# Substitutions in an antibody Fv designed against UPF0102 protein A3J42_04385

The target was the bacterial UPF0102 protein A3J42_04385. The site combined one face of a helix with nearby strands and loops, including the C-terminal tail.

Target sequence: MTDRKSLGRKGEDIACKALKRDRYKIVEKNYRCRQGEIDIIAEDKGKVLCFVEVKAKSSTGFGLPEEAVTRRKQSKIQAAAFSYIESKGLKSRAMRFDVVSVDLVSLVSRIIKNAFDADM

Starting Fv: VH: QVQLVQSGAEVKKPGASVKVSCKASGYTFTNHYINWVRQAPGQGLEWMGDISPLSGKTQYDKKFQGRVTMTRDTSISTAYMELSRLRSDDTAVYYCARASFPSGHAYGIDVWGQGTTVTVSS VL: DIQMTQSPSFLSASVGDRVTITCRASQGISKNLAWYQQKPEKAPKRLIYAADYLDSGVPSRFSGSGSGTEFTLTISSLQPEDFATYYCQQYYSSLWTFGQGTKLEIK

Antibody residues are marked HC (heavy chain) or LC (light chain) and numbered sequentially along each chain, not by an antibody scheme. All structures, and all judgments of whether a substitution helped, harmed or preserved binding, were computed rather than measured.

In the starting model, HC Y33, L54 and F101 surrounded target F82. HC S52 and S55 hydrogen-bonded to target E86, HC D50 formed a salt bridge with target K91, and the backbone of HC G104 paired with that of target M95. Each mutant was built from, and compared with, the best design up to that point, called the working design.

## HC Y33F

HC Y33, in CDR-H1, lay against target F82 and K91. Removing its hydroxyl was predicted to strengthen binding, and the mutant became the working design. Phenylalanine kept both contacts, while HC S52 settled against target E86. The ring probably did the useful work, meeting an aromatic neighbor and the hydrocarbon stem of a lysine, whereas the hydroxyl may have been costly to bury.

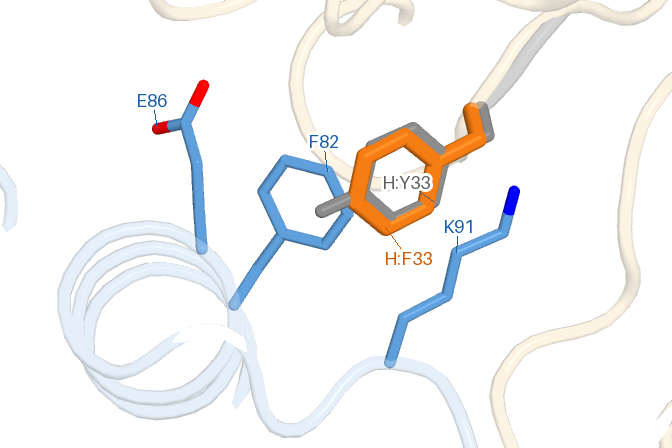
HC Y33F with target F82, E86 and K91, showing the old side chain in gray, the new one in orange and target residues in blue. Here and below, any dashes link polar atoms that lie close in one sampled model; the text goes by what most predictions agree on, which may be fewer bonds.

## HC F101K

HC F101, in CDR-H3, nestled among target Q78, A81, F82, F97 and A118. With lysine there, predicted affinity was far lower, so phenylalanine stayed. The mutant could not be placed reliably on the target, leaving its contacts unknown. A likely cause was the cost of putting a charge into a mostly nonpolar patch while losing the ring that filled it.

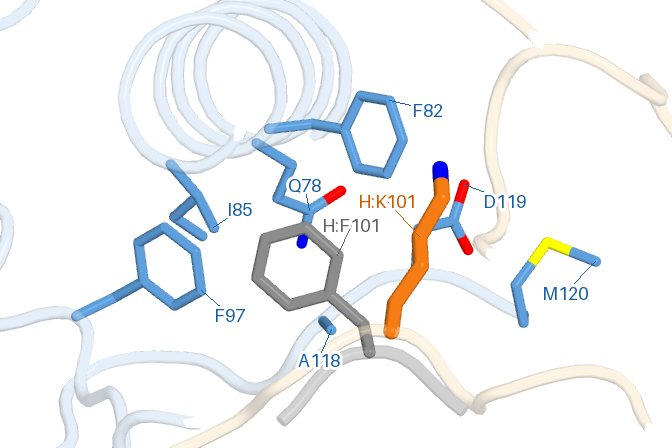
HC F101K amid target residues including Q78, F82, F97 and A118.

## HC N31W and LC Y91T

HC N31, in CDR-H1, grazed target Q78, A79 and F82, while LC Y91, in CDR-L3, made a backbone hydrogen bond to target S92. Together, the substitutions were predicted to impair binding severely, and neither was kept.

The tryptophan rested on target D119, and the threonine only brushed target S92. The Fv shifted: CDR-H3 gained contacts with target F82, M95 and A118, but HC F33, S52 and L54 lost their packing against target F82, E86 and Q35, respectively. That displacement may explain the loss, although neither substitution can be blamed individually.

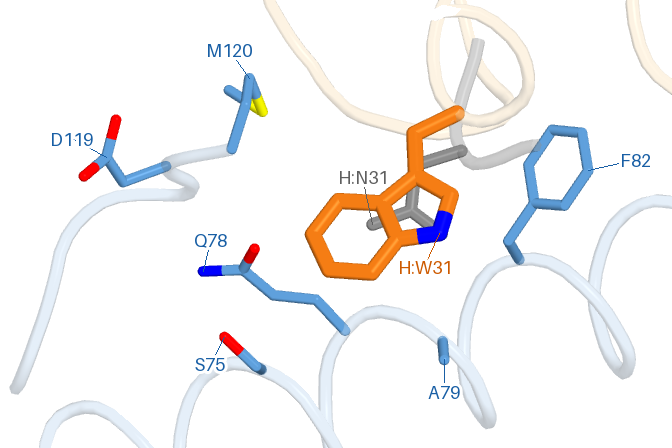
HC N31W with target Q78, A79, F82 and D119 among its neighbors.

## HC T30P

HC T30, in CDR-H1, made only glancing contact with target F82. The proline mutant was inferior by the score and was dropped. Its contact was equally faint, so the interface offered no explanation. Proline restricts the backbone and lacks an amide hydrogen, which may have disfavored the loop's shape.

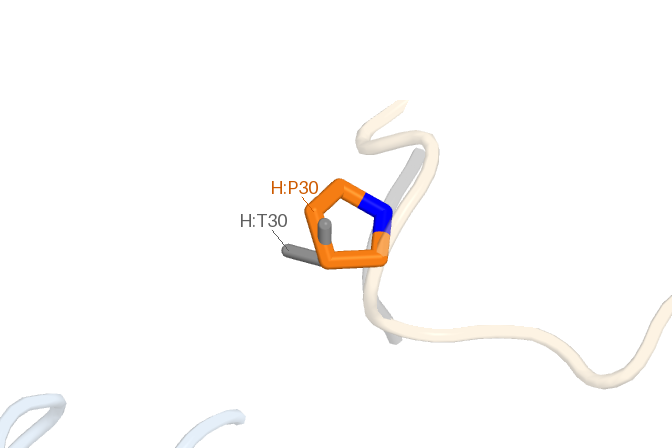
HC T30P, with no target residue near enough to be drawn.

## HC Y107F

HC Y107, in CDR-H3, leaned on target K91. Changing it to phenylalanine left predicted affinity about the same, and the working design kept tyrosine. The new ring lay along target S92, R93 and A94, and HC F33 picked up contact with target E86. The hydroxyl appeared dispensable, with one arrangement of contacts perhaps compensating for another.

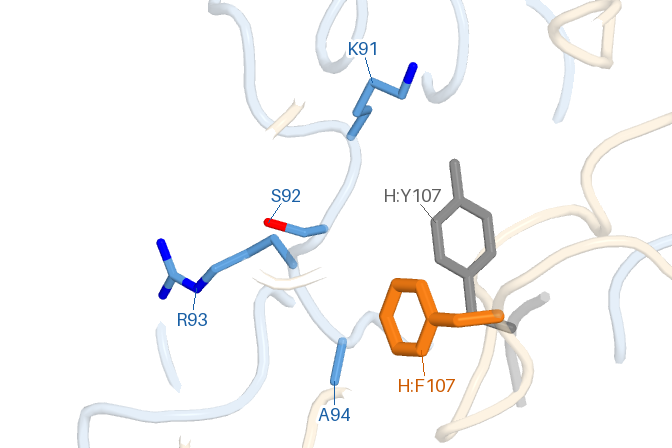
HC Y107F beside target K91, S92, R93 and A94.

## HC S55E

HC S55, in CDR-H2, hydrogen-bonded to target E86 through both backbone and side chain. Predicted affinity decreased sharply with glutamate, and serine was retained.

The backbone bond survived, but the hydroxyl's bond was gone and the new carboxylate sat close to that of target E86. Exchanging a donor for a repelling charge probably outweighed the gains elsewhere, where HC N35 and D50 added contacts with target K91 and HC S52 with target F82. Extra contacts alone were a poor guide.

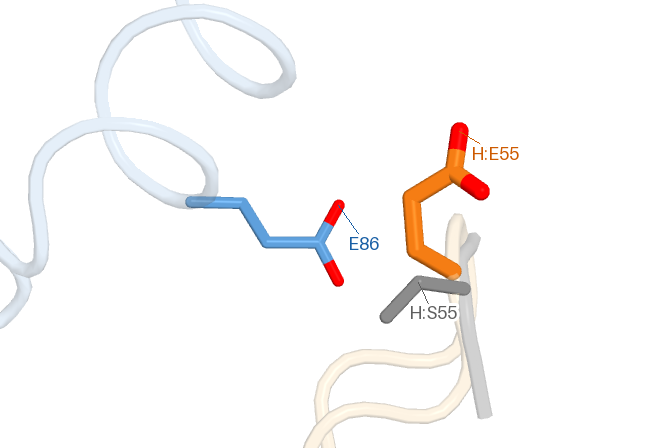
HC S55E next to target E86.

## HC K57L

HC K57, also in CDR-H2, just reached target E86. Leucine was predicted to weaken binding and was not carried forward. It made no lasting contact with the target. Because charges attract without close packing, the lysine may have complemented target E86 more than its light touch suggested.

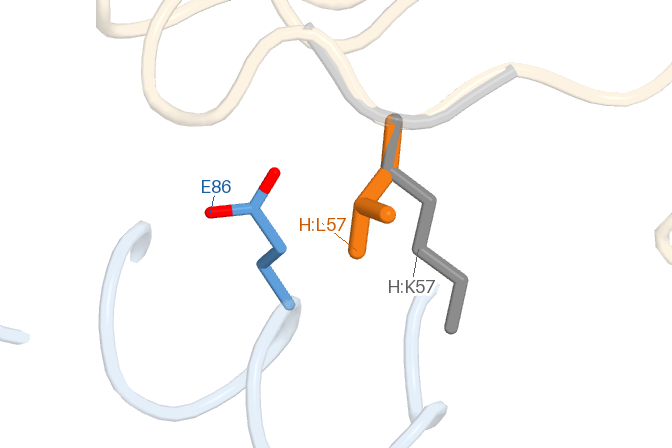
HC K57L shown with target E86.

## HC S100T and LC L95P

Neither HC S100, in CDR-H3, nor LC L95, in CDR-L3, touched the target consistently. The double mutant was superior by the score, and both substitutions entered the working design.

HC T100 lightly touched target A118, while LC P95 still had no stable contact. The Fv shifted, and HC S103 gained a hydrogen bond to target N114. HC F101 left target Q78 and F82 and gained target M95, while HC S52 moved its packing from target E86 to F82. Both new residues limit backbone freedom and could have reshaped their loops, but their contributions were not separated.

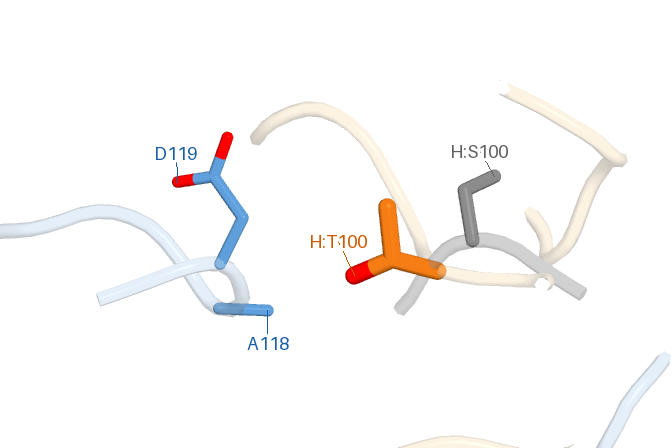
HC S100T near target A118 and D119.

## HC G108T

HC G108, in CDR-H3, had no persistent partner on the target. Predicted affinity increased with threonine, which joined the working design. The threonine found no partner either, but HC T100 now hydrogen-bonded to the backbone of target A118. The benefit was plausibly indirect: replacing flexible glycine with a branched residue may have steadied the loop and positioned that hydroxyl.

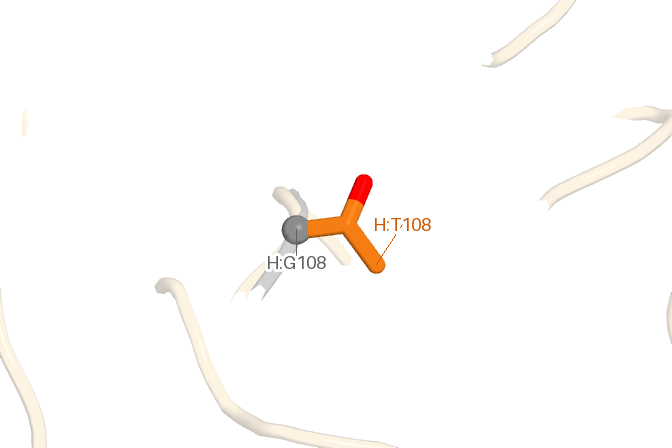
HC G108T, with no target residue within drawing distance.

## HC Y107T

By this stage HC Y107 lay against target I85, K91 and M95, and its backbone hydrogen-bonded to that of target K91. Threonine was predicted to leave binding essentially unchanged and was not adopted. It preserved the backbone bond and the packing with target K91, and added a hydrogen bond to that residue's backbone. This may have offset the lost contact with target I85 and M95.

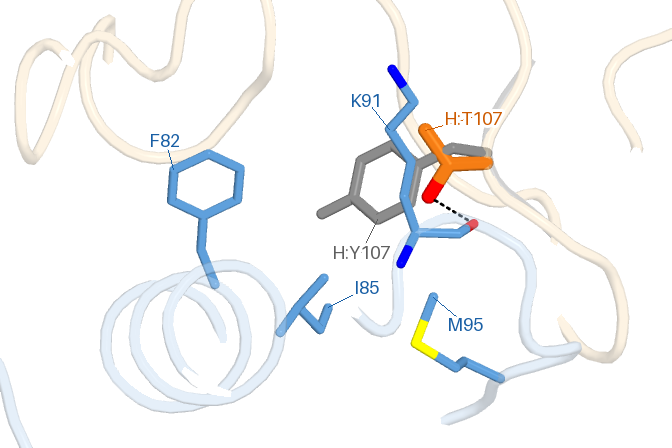
HC Y107T with target F82, I85, K91 and M95.

## HC Y107F in a different background

Phenylalanine again replaced HC Y107, whose neighbors now included target I85 and M95 as well as K91. Predicted affinity held about level, so tyrosine remained. The ring kept those contacts and also reached target F82, and the backbone bond persisted. HC H32 gained a hydrogen bond to the backbone of target M120 as HC T28 lost one. Taken together, the mutants at HC 107 suggested that neither the hydroxyl nor the ring was essential.

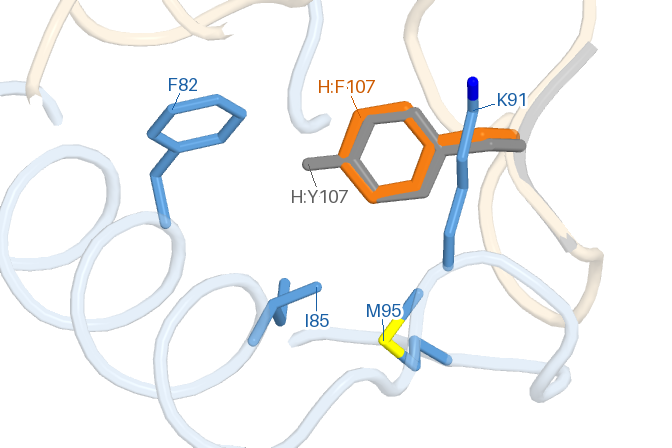
HC Y107F among target F82, I85, K91 and M95.

## HC A106Y

HC A106, in CDR-H3, rested against target S92. The tyrosine mutant was comparable by the score, and alanine stayed. The larger side chain spread across target S92, R93 and A94, but HC F101 lost contact with target I85 and HC Y107 lost its backbone bond to target K91. The wider coverage seemed to be canceled by these losses.

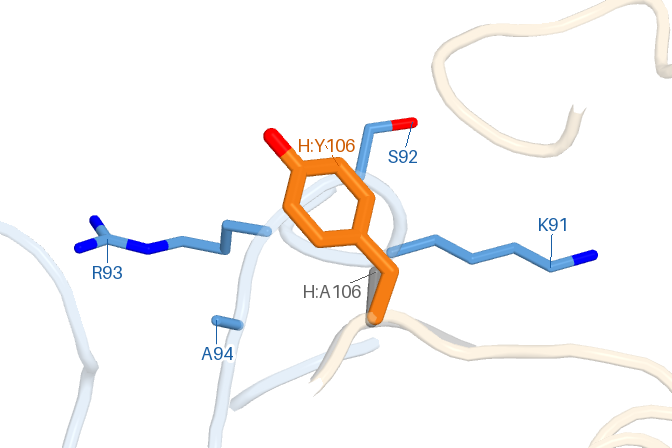
HC A106Y alongside target K91, S92, R93 and A94.

## HC F101I

HC F101 now sat among target I85, M95, F97 and A118. Isoleucine was predicted to impair binding, and the substitution was discarded. Of those contacts, only target M95 remained. Considered with the lysine mutant, this suggested that the position needed reach and shape as well as nonpolar character: a short, branched chain could not span the patch as the flat ring did.

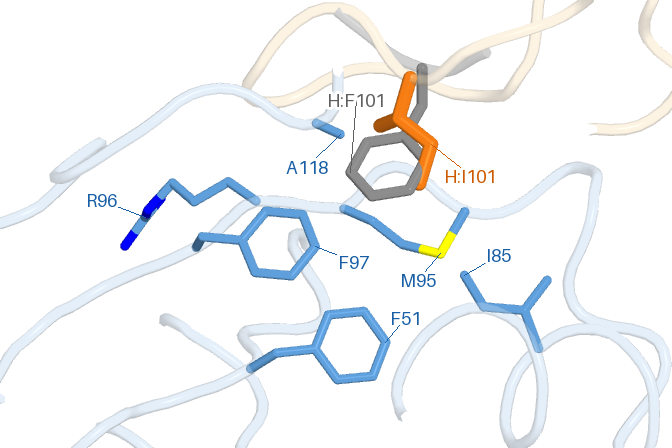
HC F101I with surrounding target residues including I85, M95, F97 and A118.

## HC T100M

HC T100 hydrogen-bonded to the backbone of target A118. Methionine made no appreciable difference to predicted affinity, and threonine was kept. The new side chain lay against target A118, so nonpolar contact apparently made up for the missing hydrogen bond.

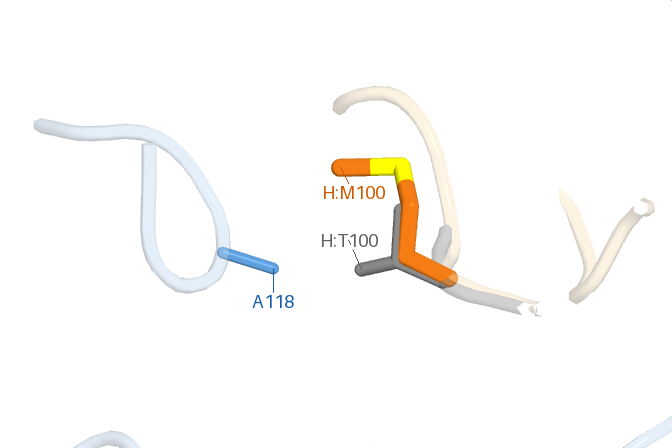
HC T100M beside target A118.

## The final design

The best design overall carried HC Y33F, HC S100T, HC G108T and LC L95P. Its predicted affinity was far higher than that of the starting Fv, and its interface was modelled with confidence.

Final Fv: VH: QVQLVQSGAEVKKPGASVKVSCKASGYTFTNHFINWVRQAPGQGLEWMGDISPLSGKTQYDKKFQGRVTMTRDTSISTAYMELSRLRSDDTAVYYCARATFPSGHAYTIDVWGQGTTVTVSS VL: DIQMTQSPSFLSASVGDRVTITCRASQGISKNLAWYQQKPEKAPKRLIYAADYLDSGVPSRFSGSGSGTEFTLTISSLQPEDFATYYCQQYYSSPWTFGQGTKLEIK

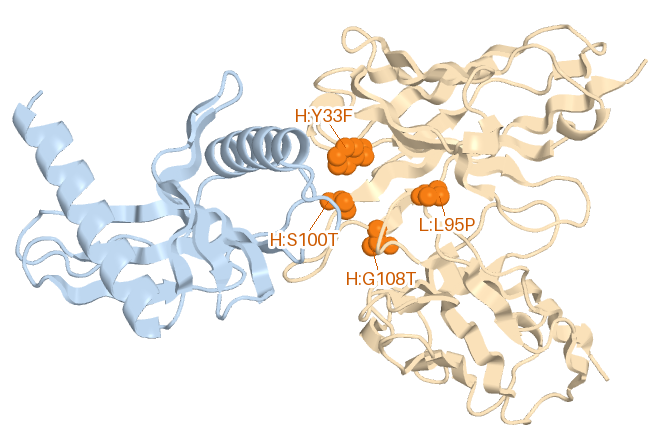
The final complex, with the target in pale blue, the Fv in pale orange and side chains that differ from the start as orange spheres.

## What this target wanted from a binder

The predictions favored phenylalanine at HC 101, spanning target I85, M95, F97 and A118, and at HC 33, against target F82 and K91. Near target E86 they favored a small hydrogen-bond donor at HC 55 and lysine over leucine at HC 57. The final model also featured the HC D50 salt bridge to target K91, the HC S52 hydrogen bond to target E86, HC L54 against target F82, and backbone bonds from HC G104 and H105 to target M95, although these positions were never varied.

Residues with little direct contact mattered too, possibly through loop shape. The predictions favored threonine at HC 108, and HC T100 with LC P95 as a pair. HC 100, 106 and 107 tolerated the other side chains tried, without further predicted gain.

The predictions argued against lysine or isoleucine at HC 101, a negative charge facing target E86, proline at HC 30, and the combination of HC N31W with LC Y91T.